An arginine sits amid the aromatic and methionine side chains of this binding site, offering both a charge to pair with and a long side chain to pack against. The target is a FAS1-like dehydratase domain-containing protein from Actinomycetes, and the binder is an 87-residue minibinder. All structures and effects on binding are computed, not measured.

Target sequence: MVGRVERRSLGVVRADAAAEFARAAGEDSPRLVDPDHPEFAVHPMYVVSLLRGAPGAADAEFRPDGMYRDEVPGTDGLDVSLMAGGQDVRWTGAVRVGDDIEVRRTLVSVERKGRGAGFVLLTVEKTYGTPERGVLAEVTERFIVR

Starting binder: MKKKLLLKIAKRYFESSDDEDVNEFLDKLIKELEESDSEDAKFVAKIVKRLKNYLEKRKHNINSKKAEKTEVKFFFLDLSTYLYQIQ

Modelled complex:
Amino acid sequence: MVGRVERRSLGVVRADAAAEFARAAGEDSPRLVDPDHPEFAVHPMYVVSLLRGAPGAADAEFRPDGMYRDEVPGTDGLDVSLMAGGQDVRWTGAVRVGDDIEVRRTLVSVERKGRGAGFVLLTVEKTYGTPERGVLAEVTERFIVR
Amino acid sequence: MKKKLLLKIAKRYFESSDDEDVNEFLDKLIKELEESDSEDAKFVAKIVKRLKNYLEKRKHNINSKKAEKTEVKFFFLDLSTYLYQIQ
């Protein structure tokens, strides 16, 4: 489980979809919300959003609480409840309209924390990238097992 | 601050009942935010309203209420993350 890389295609970035996300995220700048703007730019968080509601995801992929069963790679067979423990995003390139995005996810650590009963902290590393330009965003995401 | 409020909302939704409908959660949230005198709450109410429209436009692509819950849970968390990182 630790170290296993899971890959998922997120599709090709469309200007209209990126603009709609930016508007929902509170942006009003034409460069972010007008897909026909000559200097249109994809909102930095758009690429992360592509994993959150992947088109065509079946109901069986999810736990009753709305988390993917495989939210932490390799845990889909476990009867666990997960809380978000924070995330950190690092951008290493600008996502462009037309990029064909793949996410790679890896469970990189499992740590028992605290005293007594404690809790378990799961750390996931994600990379969003394209074949032509490599990694464009890196995300460290933490989950707490309940 | 807007980012702290968004984080509080994210945590609230992560802790909400499995039975709570997404639209009911968002409508209650908008009402609470609009009743506040805070400018941060007014801004976040705008965001929640825009999120509702965004979700409505995407219903043809989302075949599951559970998938919609996932999208909403992480929308507030991701936006909060972004705002903390650009400050």

The arginine is target Arg52, which initially forms a salt bridge with binder Asp78. Binder helix 4 supplies most of the contacts, while helix 3 lies against the target segment from Glu20 to Asp28. Each mutant is compared with the current lead, initially the starting binder, and all substitutions are in the binder.

## Mutant 1

Lys65His + Thr70Tyr gives a predicted gain. In helix 4, Thr70 packs against target Phe62 and Tyr68 and hydrogen-bonds to the backbone of target Gly66. Tyr70 gives up that bond but extends the packing to target Arg52, Met67 and Glu71, hydrogen-bonding to the glutamate. A ring with a polar tip plausibly suits this partly hydrophobic, partly charged patch. His65 adds a backbone hydrogen bond to target Asp59. Both substitutions enter the current lead.

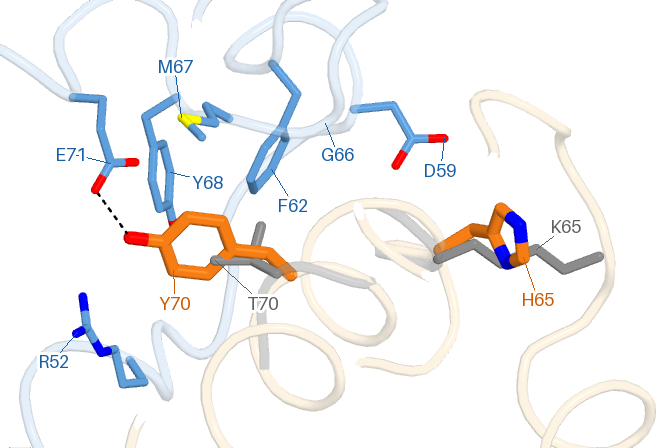
Thr70Tyr and Lys65His, with old side chains in gray, new ones in orange and target residues, including Arg52, Asp59, Phe62 and Glu71, in blue. Only one of the repeated predictions is pictured each time, with dashes for its possible hydrogen bonds; the description keeps to bonds found in a majority of the models.

## Mutant 2

With Lys66Arg + Leu77Ser, predicted binding is reduced. Arg66 keeps the lysine's contacts with target Asp59 and Phe62 and reaches target Arg63 and Pro64, but brings its positive charge near target Arg69. Ser77 replaces a leucine that only grazes the target. Charge repulsion or serine's weaker helix preference could be responsible.

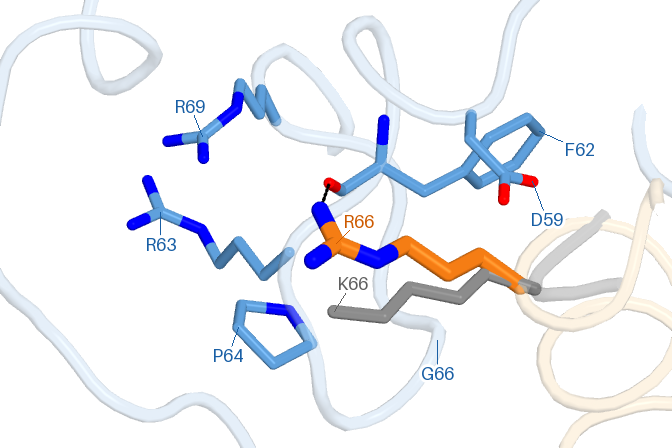
Lys66Arg with target Asp59, Phe62, Arg63, Pro64 and Arg69.

## Mutant 3

Ala67Gly + Phe75Tyr causes a large predicted loss. Glycine gives up the alanine's packing on target Phe62 and may loosen helix 4. Tyr75 hydrogen-bonds to the backbone of target Ala24 but loses the phenylalanine's contact with target Phe21. Both changes remove hydrophobic packing, and their contributions cannot be separated.

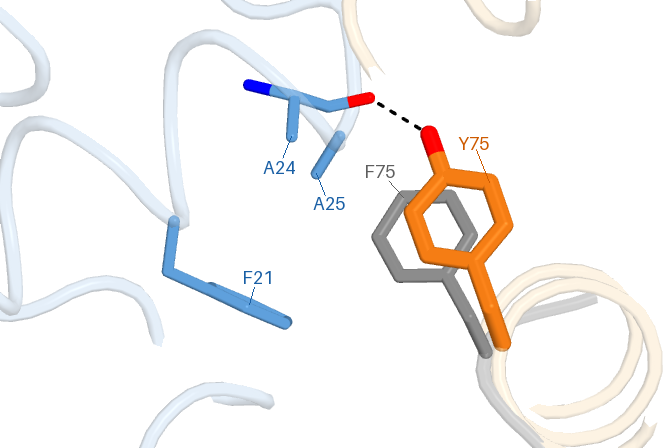
Phe75Tyr with target Phe21, Ala24 and Ala25.

## Mutant 4

Predicted binding is improved by Lys3Tyr + Glu71Trp. Binder Glu71 packs only against target Gly53, whereas Trp71 lies against target Phe21 and Arg52, and binder Phe75 now also reaches target Ala25. An indole is well suited to bridging an aromatic ring and an arginine. Position 3, in helix 1, makes no lasting target contact with either side chain, so the tryptophan is the likelier cause. The current lead takes on both substitutions.

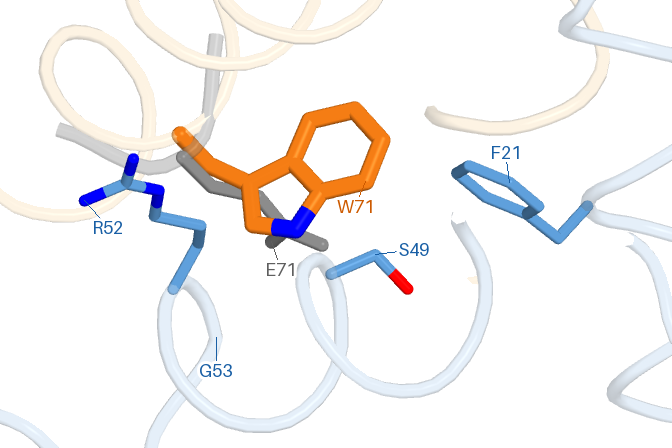
Glu71Trp with target Phe21, Ser49, Arg52 and Gly53.

## Mutant 5

Ser64Met + Tyr70Phe leads to a predicted loss. Ser64, in the loop before helix 4, packs on target Ala58 and Asp59 and hydrogen-bonds to the aspartate; methionine keeps none of this. Phe70 preserves the ring's packing but cannot hydrogen-bond to target Glu71. Either missing hydroxyl, or both, may account for the result.

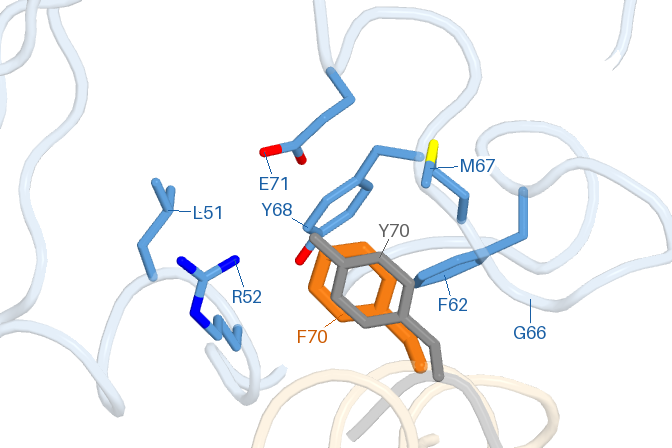
Tyr70Phe with target Arg52, Phe62, Met67, Tyr68 and Glu71.

## Mutant 6

Asp18Pro + Phe74Ser leaves predicted binding essentially unchanged. Loop residue Asp18 only brushes target Pro64, and the proline has no persistent contact. Ser74 loses the phenylalanine's packing on target Met67 but still meets target Arg52, to which binder Tyr70 gains a hydrogen bond. A ring at position 74 appears dispensable here, and the current lead stays as it is.

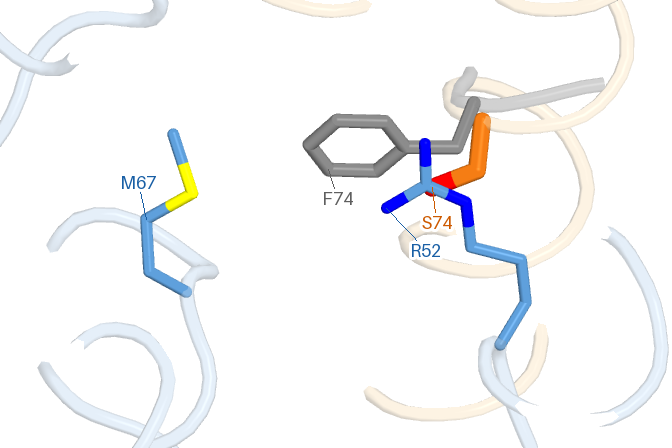
Phe74Ser with target Arg52 and Met67.

## Mutant 7

For Asp18Pro + Asn63Lys, predicted binding stays about the same. Pro18 again makes no stable contact. Lys63 reaches from its loop to target Gly56, which the asparagine does not, while binder Lys66 loses its backbone hydrogen bond to target Asp59. These peripheral changes seem to be minor or to cancel.

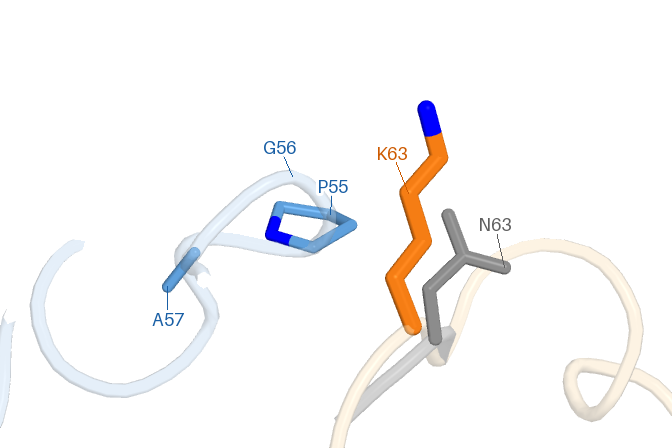
Asn63Lys with target Pro55, Gly56 and Ala57.

## Mutant 8

Phe14Gln + Ala67His produces no clear predicted change. Position 14, in helix 1, only skims the target with either residue. His67 retains the alanine's packing on target Phe62, adds target Gly53 and Ala57, and hydrogen-bonds to the backbone of target Arg52. There is evidently room for a larger side chain, but the added contacts bring no net benefit in this pair.

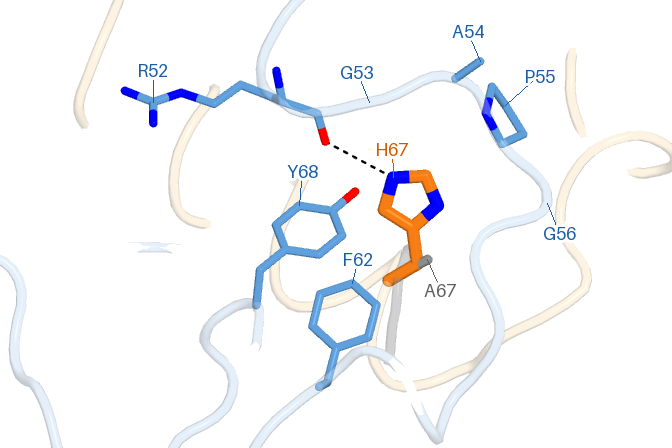
Ala67His with target Arg52, Gly53 and Phe62.

## Mutant 9

A predicted loss follows Phe43Tyr + Tyr82Val. Tyr82, near the end of helix 4, packs against target His43, Pro44, Met45 and Trp91, whereas valine reaches only the methionine. Position 43 of binder helix 3 stays at the fringe of the interface. The short, branched valine probably leaves this ring-lined pocket underfilled.

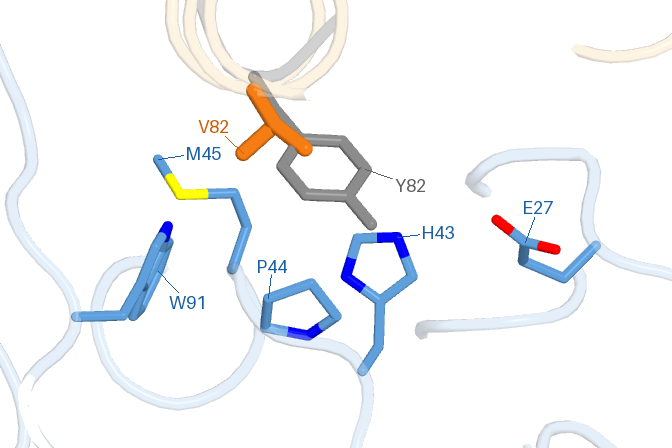
Tyr82Val with target His43, Pro44, Met45 and Trp91.

## Mutant 10

Trp71Tyr + Leu79Met is predicted to be roughly neutral. Binder Tyr71 stays on target Arg52 and exchanges target Phe21 for Gly53. Met79 packs on target Ala25 just as leucine does. This suggests that either aromatic side chain can serve beside the arginine.

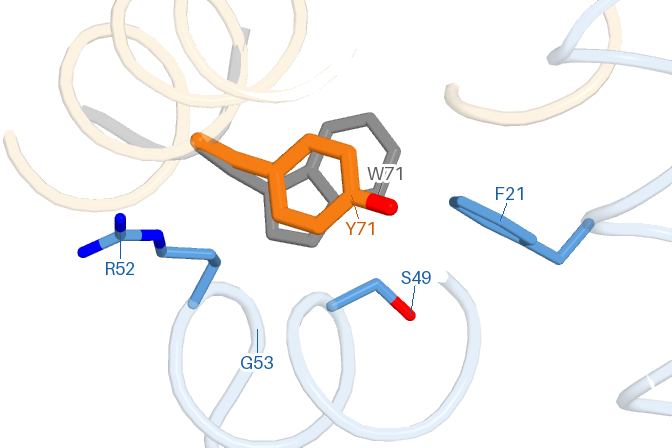
Trp71Tyr with target Phe21, Arg52 and Gly53.

## Mutant 11

Phe74Leu + Tyr82Leu reduces predicted binding. Leu74 keeps target Arg52 and loses target Met67, as the tolerated serine does in mutant 6. Leu82 retains target Pro44, Met45 and Trp91 but not target His43. Together with mutant 9, this points to position 82, where aliphatic side chains seem to replace the tyrosine poorly.

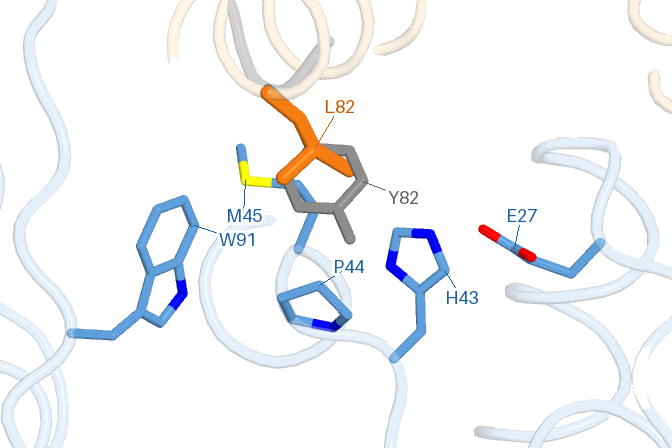
Tyr82Leu with target His43, Pro44, Met45 and Trp91.

## Mutant 12

Tyr54Arg + Tyr70Ile results in a predicted loss. In helix 3, Tyr54 covers target Glu20, Phe21 and Ala24, while arginine makes only glancing contact despite the nearby glutamate. Ile70 keeps target Phe62 and Met67 but loses target Arg52, Tyr68 and Glu71. Broad ring packing disappears at both sites, so either could contribute.

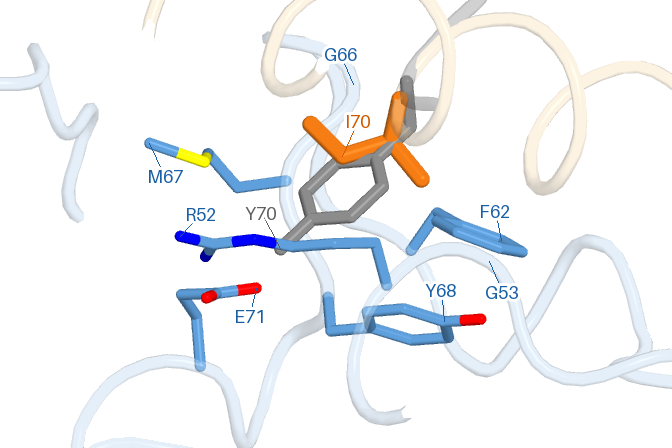
Tyr70Ile with target Arg52, Phe62, Met67, Tyr68 and Glu71.

## Mutant 13

Predicted binding is largely unaffected by Lys57Glu + Gln85Asn. Glu57 replaces a helix 3 lysine that has no sustained contact, placing a negative charge near target Glu20. Asn85 loses the glutamine's hydrogen bond to the backbone of target Val89 but packs on that valine and on target Trp91. The extra packing may offset the lost bond.

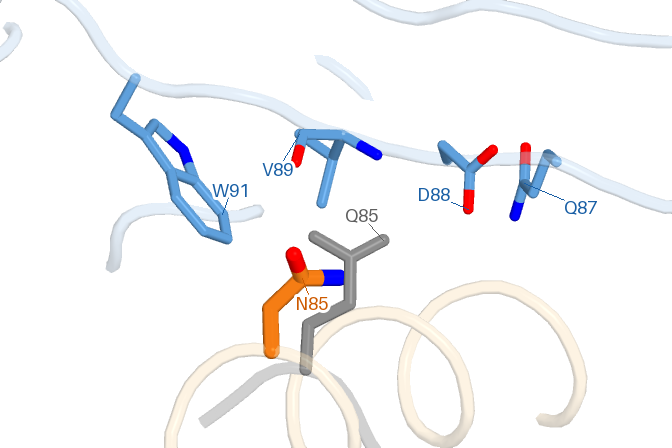
Gln85Asn with target Gln87, Val89 and Trp91.

## Mutant 14

With Asp78His + Gln85Arg comes a predicted loss. His78 packs on target Met45 and Val48 and hydrogen-bonds to target Arg52, but lacks the aspartate's salt bridge to that arginine and its hydrogen bond to target Gln87. Arg85 keeps the bond to the backbone of target Val89 and adds a salt bridge with target Asp88. Since position 85 only gains contacts, the missing carboxylate is the more plausible cause.

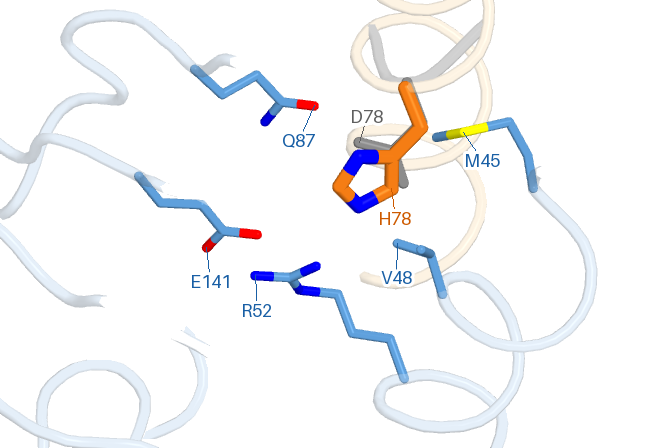
Asp78His with target Met45, Val48, Arg52 and Gln87.

## Mutant 15

Phe14Tyr + Leu51Pro sharply reduces predicted binding. Neither original residue has more than slight contact with the target, Tyr14 remains marginal and Pro51 makes no lasting contact, so direct interactions do not explain the result. Proline may distort helix 3, consistent with binder Ile47 losing target Gly26 and binder Arg50 losing its hydrogen bond to the backbone of target Glu27.

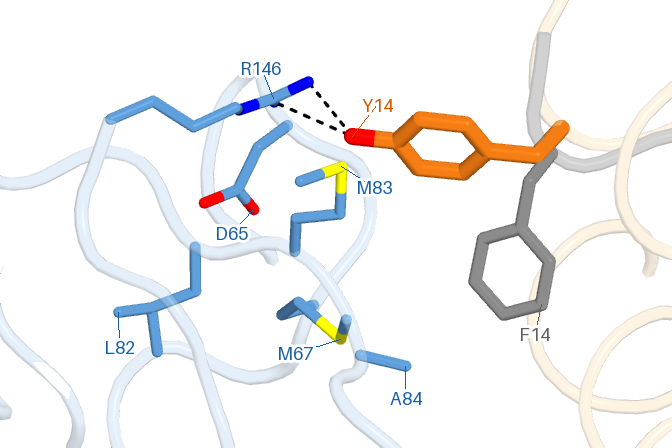
Phe14Tyr with target Asp65, Met67, Leu82, Met83 and Ala84.

## Mutant 16

Tyr70Val + Asp78Val brings a large predicted loss. Val70 packs on target Phe62, Gly66 and Met67 but falls short of target Arg52, Tyr68 and Glu71. Val78 keeps only target Met45, losing the salt bridge and the bond to target Gln87. Target Arg52 is thus deprived of both a neighboring ring and its counter-charge, and the β-branched valines may also destabilize helix 4.

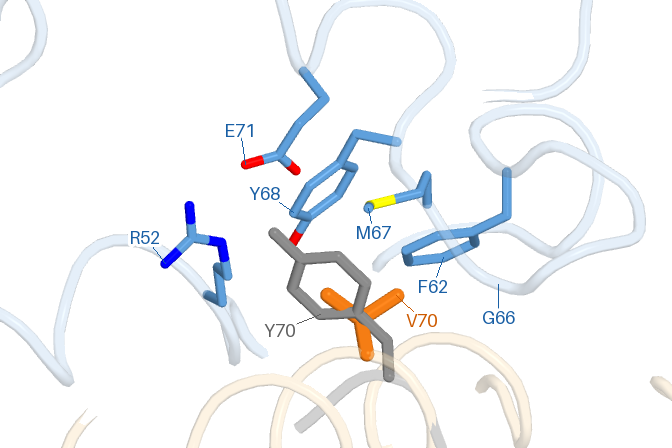
Tyr70Val with target Arg52, Phe62, Met67, Tyr68 and Glu71.

## Mutant 17

Ser36Asp + His65Lys has no appreciable predicted effect. Loop position 36 makes no persistent target contact, and both histidine and lysine at position 65 merely graze target Asp59. Because restoring the original lysine is tolerated, the predicted gain in mutant 1 most likely comes from binder Tyr70.

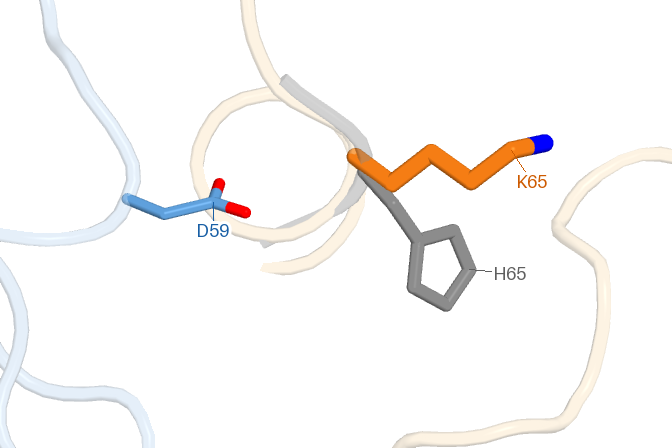
His65Lys with target Asp59.

## Mutant 18

After Tyr13Leu + Gln85Leu, predicted binding is about level. Position 13, in helix 1, has no steady hold on the target with either residue. Leu85, like the asparagine in mutant 13, trades the hydrogen bond to target Val89 for added packing on target Trp91. This edge of the site appears to accept polar and nonpolar side chains alike.

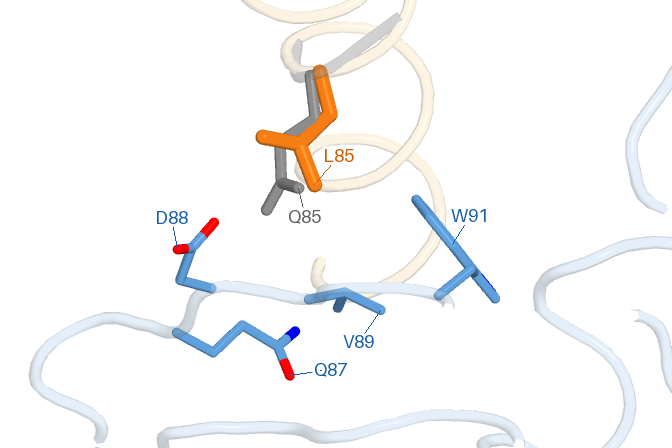
Gln85Leu with target Gln87, Val89 and Trp91.

## The final design and the target's preferences

The best design is mutant 4, which carries Lys3Tyr + Lys65His + Thr70Tyr + Glu71Trp. Its predicted binding is greatly improved over the start, and its interface is modelled with confidence.

Final binder: MKYKLLLKIAKRYFESSDDEDVNEFLDKLIKELEESDSEDAKFVAKIVKRLKNYLEKRKHNINSHKAEKYWVKFFFLDLSTYLYQIQ

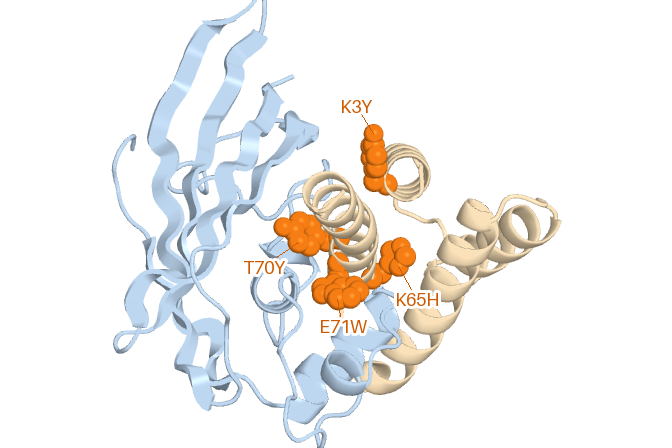
The final complex, with the target in pale blue, the binder in pale orange and the side chains that differ from the start as orange spheres.

The predictions favor surrounding target Arg52 with aromatic rings and a negative charge from binder helix 4. That means tyrosine at position 70, its hydroxyl reaching target Glu71; tryptophan or tyrosine at 71; and aspartate at 78, linking target Arg52 and Gln87. They also favor tyrosine at 82, in the pocket between target His43 and Trp91. Binder Phe75 and Tyr54 against target Phe21 and Ala24, and binder Ser64 at target Asp59, appear worth keeping, although every substitution is tested in a pair and these assignments are inferences.

Binder positions 13, 18, 65 and 85 look permissive, and position 74 tolerates serine. The predictions disfavor aliphatic residues at 70 and 82 and removal of the charge at 78. More tentatively, they argue against an arginine reaching toward target Arg69, and against proline or glycine within the helices that form the interface.